Varying a minibinder against an alphaproteobacterial oxidoreductase

The starting design is a 77-residue minibinder that lays its second and third helices against an Alphaproteobacteria oxidoreductase probably involved in sulfite reduction. All structures and binding outcomes here are computed, not measured.

Target: MTIVTPAGFRPDDNRSYAPHDDLPAGTDLAVDLPNDADPVVLAQRLGDIALIRIPFPTYGDGRGFSIARELREMGFAGTLRASGYVISDQFRHALQSGFDEVEIDEALAVRQPEDLWRFEDWKSYRAKLAQDAA

Starting binder: SRRFEELRERYERLIARIEDPALKAKFRRYAEFFVDIYNEIVNAGTSPEIMELLLLLFFSDQDAYLARTDRRRRALQ

Computed backbone of the complex, before any changes:
């Protein structure tokens, strides 16, 4: 797996992920949160979690984007990672939804090399809210 | 353009299903962010296939978001 960040490609960090409905005790957790789960189930443990991974199981399935927005609105300050069928055209949308990075397989990384993921003129979710304050 | 008008019509129908005014306003703001992104992608000359994909992503996401918030509200009552 390849990790896509705004700074470029990075190798997979090989984190062990706990399922969202069976979190171990402790801190620095990495959690798999399905895109059909309610992010509020993590609300009491957000401070223990360093990384949340949200799947994009098919190219037409966008359900993870609003989950990321809700996690940020709930105060999650750790890393949000999108994983699966995410192409470079979606990267701006992922970042604006609150994701920090995207995990892709090596076949997709070959088809969509590093410079296809670059964006120059985009606005953060926070900046959009400030503009829309009526 | 015809695609932009189709997008506007589809998201207005989606928003019309929301009864709570505060939720409706929040959902409309999310839709406006996507419309801005969509316009930037169209202006960059993205293929029709990619534009259809982005529309599928948006609507699947917004449907799930509405369902999720409805379940929360019912659970609190």
């Amino acid at each position: 797996m390849t990790i896509v960040t705004p700074a470029g490609f990075r190798p997979d960090d090989n984190r062990s992920y706990a399922p969202h409905d069976d979190l171990p005790a402790g801190t620095d957790l990495a959690v798999d949160l399905p895109n059909d789960a309610d992010p509020v189930v993590l609300a009491q443990r957000l401070g223990d979690i360093a990384l949340i991974r949200i799947p994009f199981p098919t190219y037409g399935d966008g359900r993870g984007f609003s989950i990321a927005r809700e996690l940020r609105e709930m105060g999650f300050a750790g890393t949000l990672r999108a994983s699966g069928y995410v192409i470079s055209d979606q990267f701006r949308h992922a970042l604006q939804s609150g994701f920090d990075e995207v995990e892709i397989d090596e076949a997709l990384a070959v088809r969509q090399p590093e410079d296809l993921w670059r964006f120059e003129d985009w606005k953060s979710y926070r900046a959009k809210l400030a503009q829309d304050a009526a | 353009s015809r695609r932009f008008e189709e997008l506007r019509e589809r998201y207005e129908r989606l928003i019309a299903r929301i009864e709570d005014p505060a939720l409706k306003a929040k959902f409309r703001r999310y839709a406006e962010f996507f419309v801005d992104i969509y316009n930037e992608i169209v202006n960059a000359g993205t293929s029709p296939e990619i534009m259809e994909l982005l529309l599928l992503l948006f609507f699947s996401d917004q449907d799930a978001y509405l369902a999720r918030t409805d379940r929360r509200r019912r659970a609190l009552q």

Helix 3 supplies most contacts, running past the target's Tyr59–Asp61 loop and along its Gly62–Glu73 helix. Helix 2 reaches target Arg69 and His93. Each step mutates the baseline, the best binder so far.

Step 1. What change in predicted affinity results from histidine in place of Leu56 and tryptophan in place of Asp61? Result: Predicted affinity falls sharply. In helix 3, binder Leu56 only grazes target Gly60, whereas binder Asp61 nestles against target Gly62, Arg63 and Phe65 and hydrogen-bonds to Ser66, backbone included. The variant has no reliable placement. Tryptophan plausibly cannot fit that polar niche, though neither mutation is isolated.

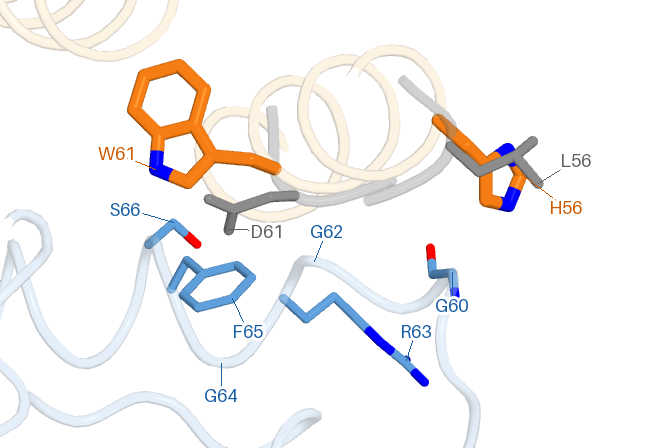
Binder Trp61 and His56 near target Gly60 and Ser66, with old side chains gray, new ones orange and target residues blue. Only one of the repeated predictions is pictured each time, with dashes for its possible hydrogen bonds; the discussion ignores those that don't recur across predictions.

Step 2. Is leucine in place of Tyr65 likely to make the binder stickier? Result: No, likely far less sticky. The helix 3 tyrosine rests against target Ser66 and Glu70. Leucine yields no convincing complex, perhaps because it lacks tyrosine's reach and polar tip.

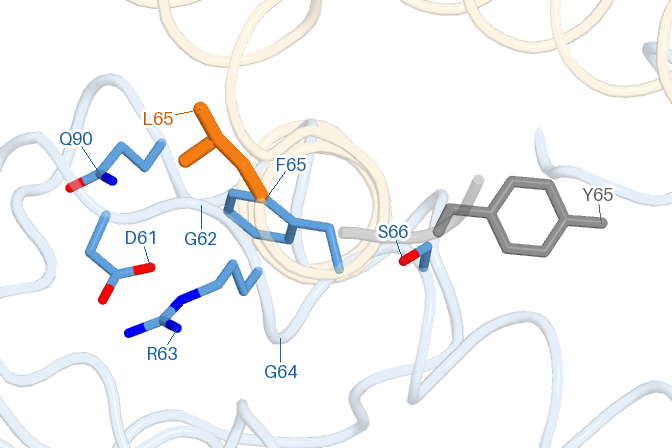
Leucine replacing Tyr65, overlaid on the baseline pose near target Phe65 and Ser66.

Step 3. In which direction do leucine in place of Tyr30 and lysine in place of Arg68 push predicted binding? Result: Steeply downward. Binder Tyr30, in helix 2, leans on target Arg69. Binder Arg68, in helix 3, touches target Asp38, hydrogen-bonds to Ser66 and forms a salt bridge with Glu70. Lysine keeps the charge, but the variant's placement is uncertain, and either mutation could be responsible.

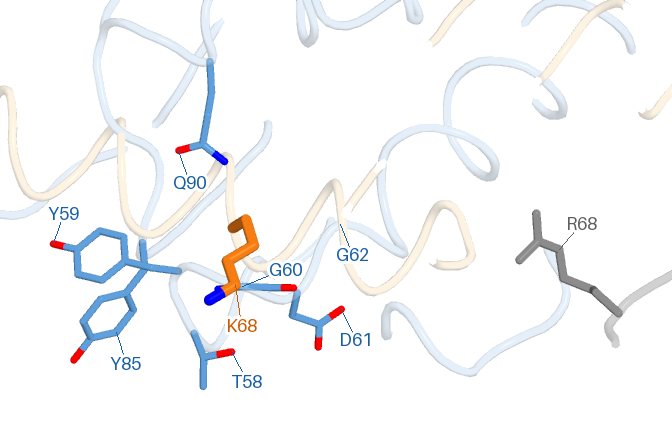
Lysine replacing Arg68, overlaid on the baseline pose, with target Tyr59 and Asp61.

Step 4. Is the predicted effect on affinity of threonine in place of Ile37 and phenylalanine in place of Tyr65 positive, negative or null? Result: Strongly negative. Binder Ile37, in helix 2, sits against target His93 and Gln96. Threonine offers less hydrophobic surface and phenylalanine lacks tyrosine's hydroxyl; either loss might explain why no dependable complex emerges.

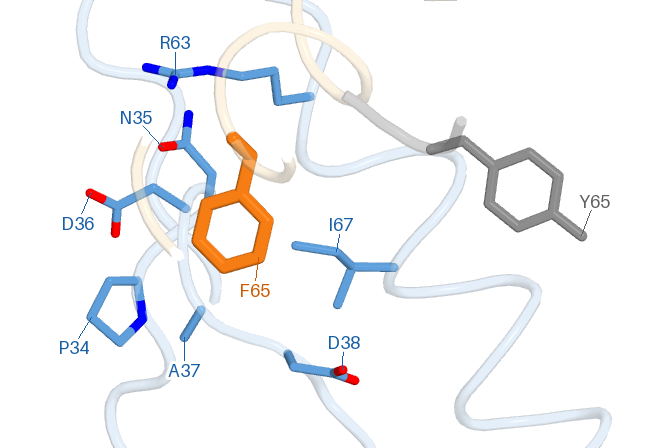
Phenylalanine replacing Tyr65, overlaid on the baseline pose, with target Asp38 and Arg63.

Step 5. How does predicted affinity change with tyrosine in place of Arg72? Result: It falls sharply. This helix 3 arginine touches target Val40 and forms salt bridges with Asp38 and Glu70. Neutral tyrosine cannot pair with those charges, which probably accounts for its uncertain docking.

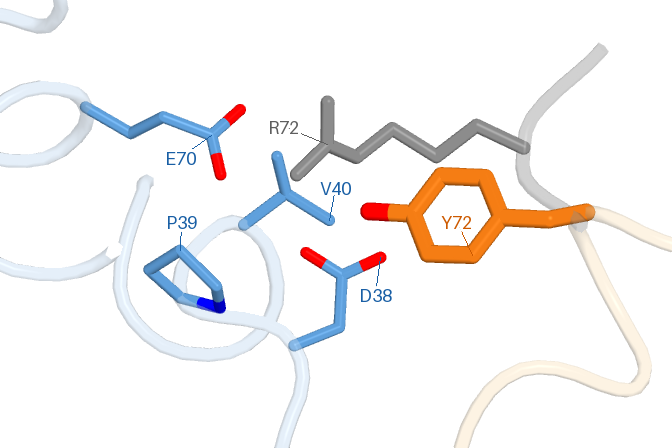
Tyrosine replacing Arg72, overlaid on the baseline pose near target Asp38 and Glu70.

Step 6. Are lysine in place of Glu32 and tyrosine in place of Asp61 likely to make the binder stickier? Result: No, likely far less sticky. Binder Glu32, in helix 2, has no lasting target contact. The variant cannot be placed reliably, and suspicion falls on another bulky ring facing target Ser66.

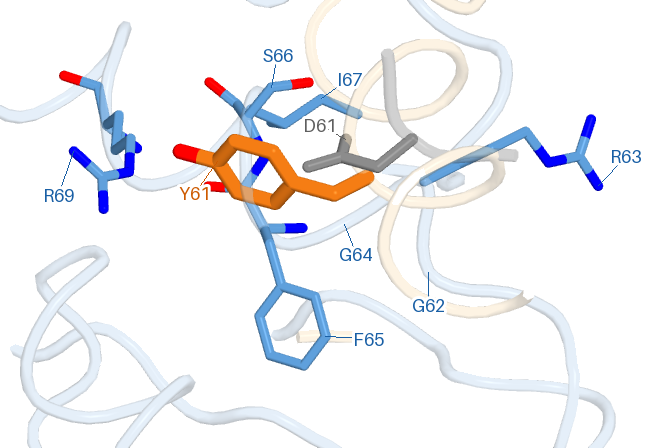
Tyrosine replacing binder Asp61, overlaid on the baseline pose near target Phe65 and Ser66.

Step 7. In which direction do alanine in place of Leu57 and phenylalanine in place of Tyr65 push predicted binding? Result: Far downward. Binder Leu57, in helix 3, contacts target Gly60, Asp61, Gly62, Phe65 and Gln90. Trimming it and removing the tyrosine hydroxyl leaves no trustworthy complex, and this pairing cannot separate their effects.

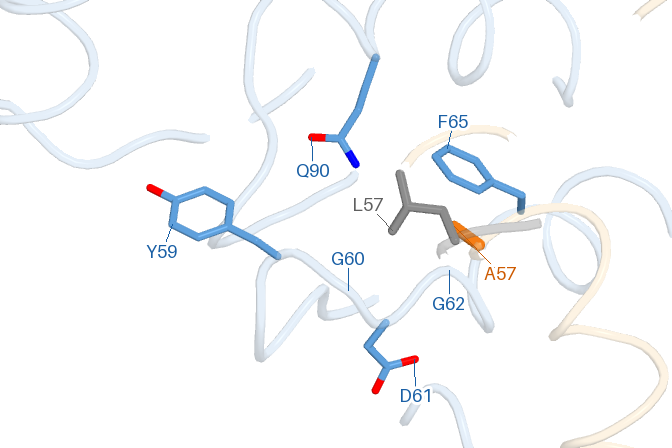
Alanine replacing Leu57, overlaid on the baseline pose near target Gly60 and Gln90.

Step 8. Is the predicted effect on affinity of asparagine in place of Phe33 and arginine in place of Leu54 positive, negative or null? Result: Positive. In helix 2, Asn33 gives up phenylalanine's contacts with target Tyr125 and Leu129. In helix 3, where Leu54 merely brushes target Asp89 and Gln90, arginine forms a salt bridge with Asp89. That may drive the gain, though neither mutation is tested alone. Both enter the baseline.

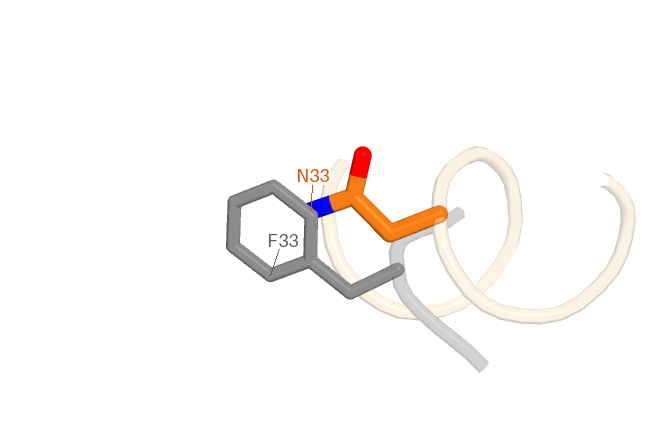
Asparagine replacing Phe33, with the old binder overlaid on the new pose and no target residue close enough to draw.

Step 9. What happens to predicted affinity with phenylalanine in place of Asp61 and histidine in place of Arg72? Result: It falls steeply. Phenylalanine's ring cannot reproduce the hydrogen bonds to target Ser66, and mostly neutral histidine is a poor partner for target Asp38 and Glu70. Either could explain the unresolved placement.

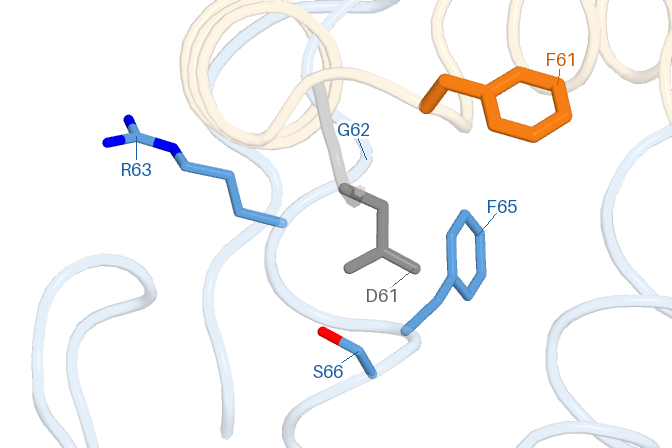
Phenylalanine replacing binder Asp61, overlaid on the baseline pose near target Arg63 and Ser66.

Step 10. Is valine in place of Leu53 likely to make the binder stickier? Result: No, likely less sticky. In the baseline, this helix 3 leucine touches target Tyr59 and Ile87. Valine keeps only Tyr59, suggesting that it is too short to span this hydrophobic patch.

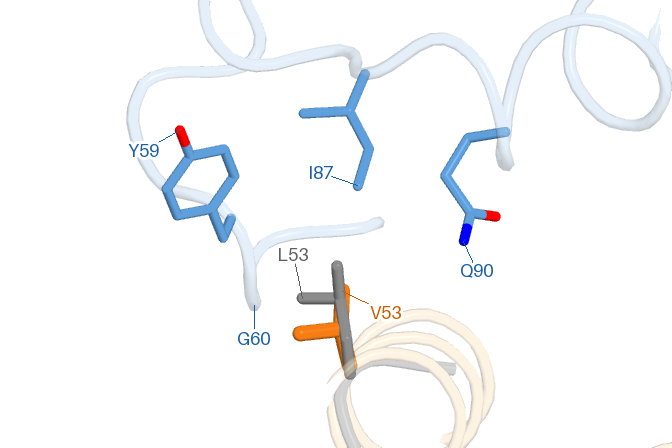
Valine replacing Leu53, with target Tyr59 and Ile87.

Step 11. In which direction does histidine in place of Arg68 push predicted binding? Result: Sharply downward. Shorter and usually uncharged, histidine probably cannot engage target Ser66 and Glu70 together as arginine does. No credible complex emerges.

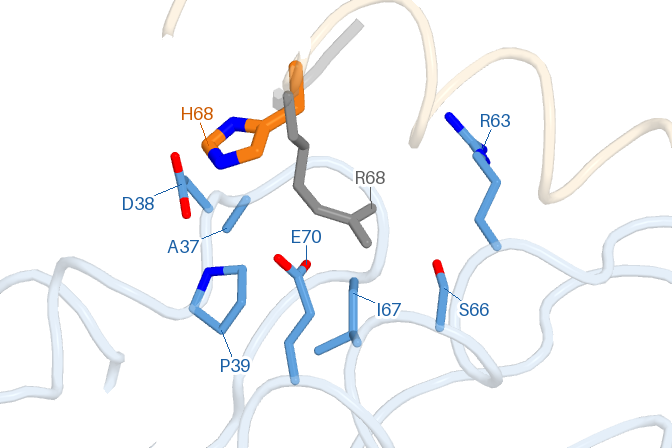
Histidine replacing Arg68, overlaid on the baseline pose near target Ser66 and Glu70.

Step 12. Is the predicted effect on affinity of alanine in place of Leu57 positive, negative or null? Result: Positive. Alanine retains only the contact with target Gly60 but adds a backbone-to-backbone hydrogen bond to it, perhaps because a small side chain allows a closer approach. The gain comes despite binder Leu53 losing target Ile87 and binder Arg54 losing its salt bridge. Ala57 joins the baseline. This points toward the Tyr65 mutation as the trouble in step 7, although the baselines differ.

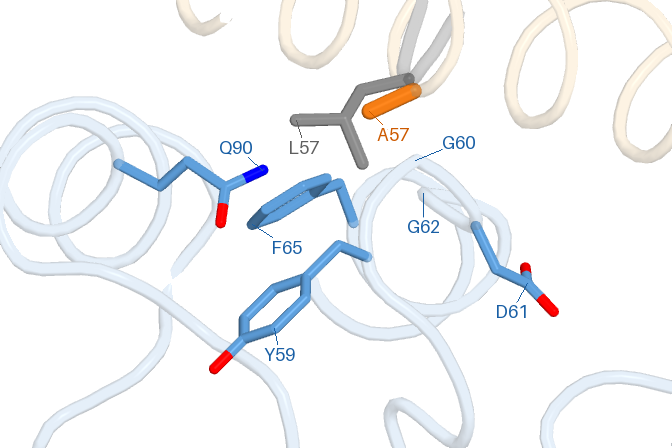
Alanine replacing Leu57, with target Gly60, Phe65 and Gln90.

Step 13. What change in predicted affinity results from glycine in place of Arg68? Result: Predicted affinity falls greatly. Glycine has no side chain to offer target Asp38, Ser66 or Glu70, and may also loosen helix 3. The variant finds no dependable position.

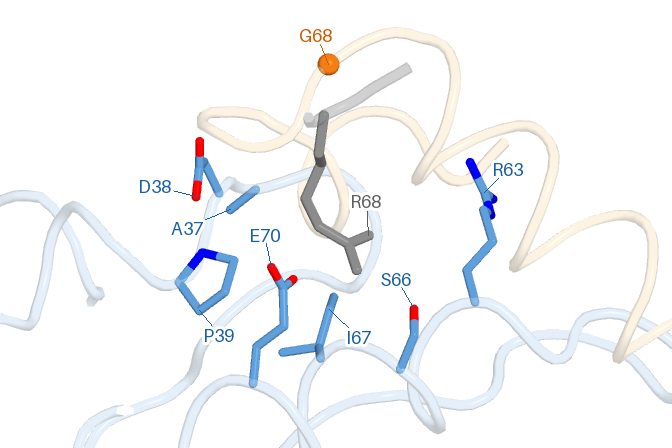
Glycine replacing Arg68, overlaid on the baseline pose near target Asp38 and Glu70.

Step 14. Are phenylalanine in place of Ala31 and aspartate in place of Thr46 likely to make the binder stickier? Result: No, likely far less sticky. Binder Ala31, in helix 2, makes no consistent contact, and Thr46, in a binder loop, only skims target Asp89. With the variant's placement uncertain, contacts explain little; charge repulsion or a crowded binder fold is possible.

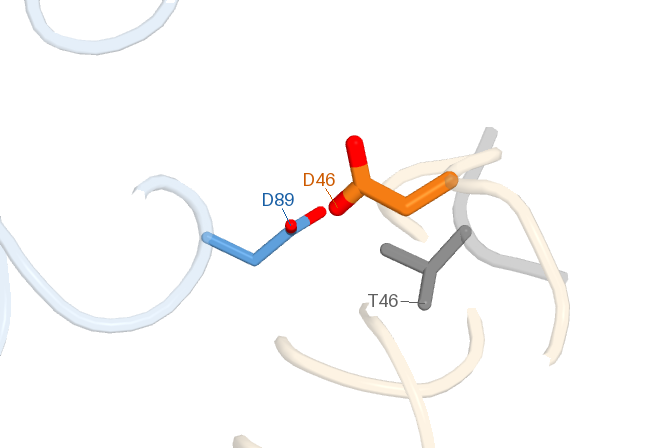
Aspartate replacing Thr46, overlaid on the baseline pose near target Asp89.

Step 15. In which direction do methionine in place of Ser60 and aspartate in place of Arg72 push predicted binding? Result: Far downward. Binder Ser60, in helix 3, hydrogen-bonds to the backbone of target Gly60 and Gly62. The variant docks unreliably. Reversing the charge facing target Asp38 and Glu70 could suffice, so methionine's share is unknown.

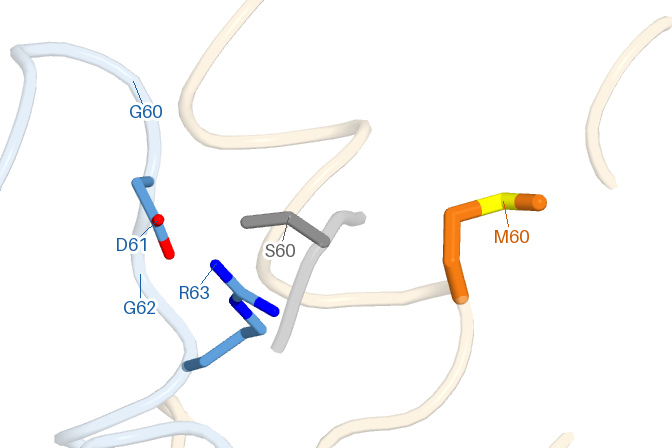
Methionine replacing Ser60, overlaid on the baseline pose near target Gly60 and Gly62.

Step 16. Is the predicted effect on affinity of glutamine in place of Leu56 and leucine in place of Phe58 positive, negative or null? Result: Strongly positive. In helix 3, Gln56 grazes target Gly60 just as leucine does, while Leu58 brushes target His93 where phenylalanine has no regular contact. Elsewhere, binder Tyr30 gains packing and a hydrogen bond with target Glu73. The mutated residues' own contacts hardly explain the gain; the helices may settle differently. Both mutations enter the baseline.

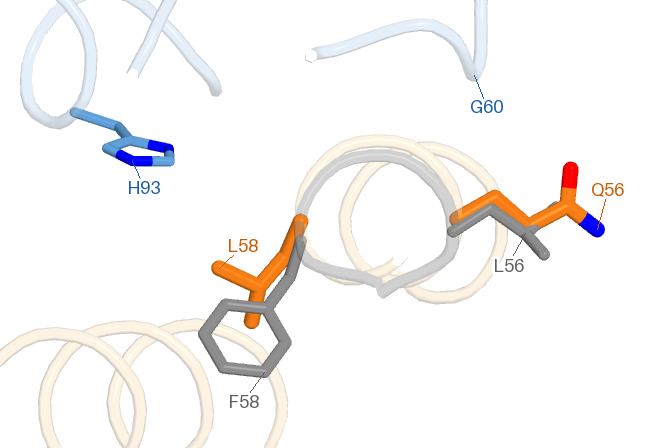
Glutamine replacing Leu56 and leucine replacing Phe58, with target Gly60 and His93.

Step 17. How does predicted affinity change with glutamine in place of Ser60? Result: It holds about steady. Glutamine trades serine's hydrogen bonds for packing against target Asp61 and Arg63, while binder Glu40 gains a salt bridge with target Arg92. These changes may offset one another. The baseline keeps serine.

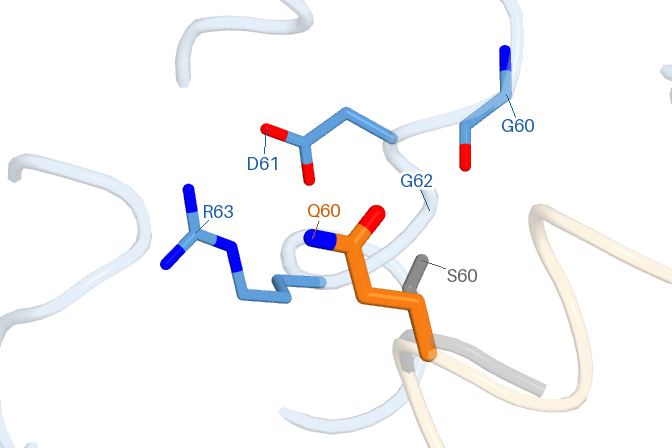
Glutamine replacing Ser60, with target Asp61 and Arg63.

The best design comes from step 16. It carries Asn33, Arg54, Gln56, Ala57 and Leu58 and is predicted to bind far better than the start. In its confidently modelled interface, binder Asn33 touches target Arg69, binder Leu53 again reaches target Ile87, and binder Arg54 hydrogen-bonds to the backbone of target Asp89.

Final binder: SRRFEELRERYERLIARIEDPALKAKFRRYAENFVDIYNEIVNAGTSPEIMELRLQALFSDQDAYLARTDRRRRALQ

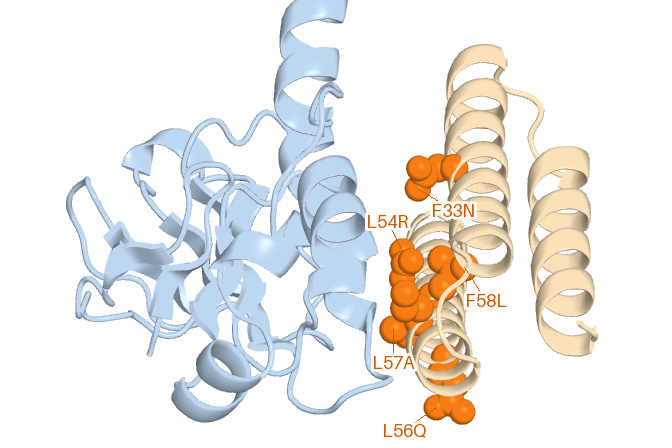
The final complex, with the target pale blue, the binder pale orange and side chains differing from the start as orange spheres.

For this target, the predictions favor an interface carried by helix 3: aspartate at binder position 61 against target Ser66, tyrosine at 65 against target Ser66 and Glu70, and arginines at 68 and 72 facing target Asp38 and Glu70. They also favor leucine's reach at binder position 53 and alanine's small size at 57, while 60 accepts serine or glutamine. Binder Asn33 with Arg54, and Gln56 with Leu58, are supported only as pairs. Helix 2 contributes Tyr30 and Ile37 against target Glu73 and His93 respectively, though neither is tested alone.

The predictions argue against giving up the arginine at binder position 68 or 72, replacing Tyr65 or shortening Leu53. Aromatic rings at binder position 61 also look unfavorable, although each is tested alongside another mutation.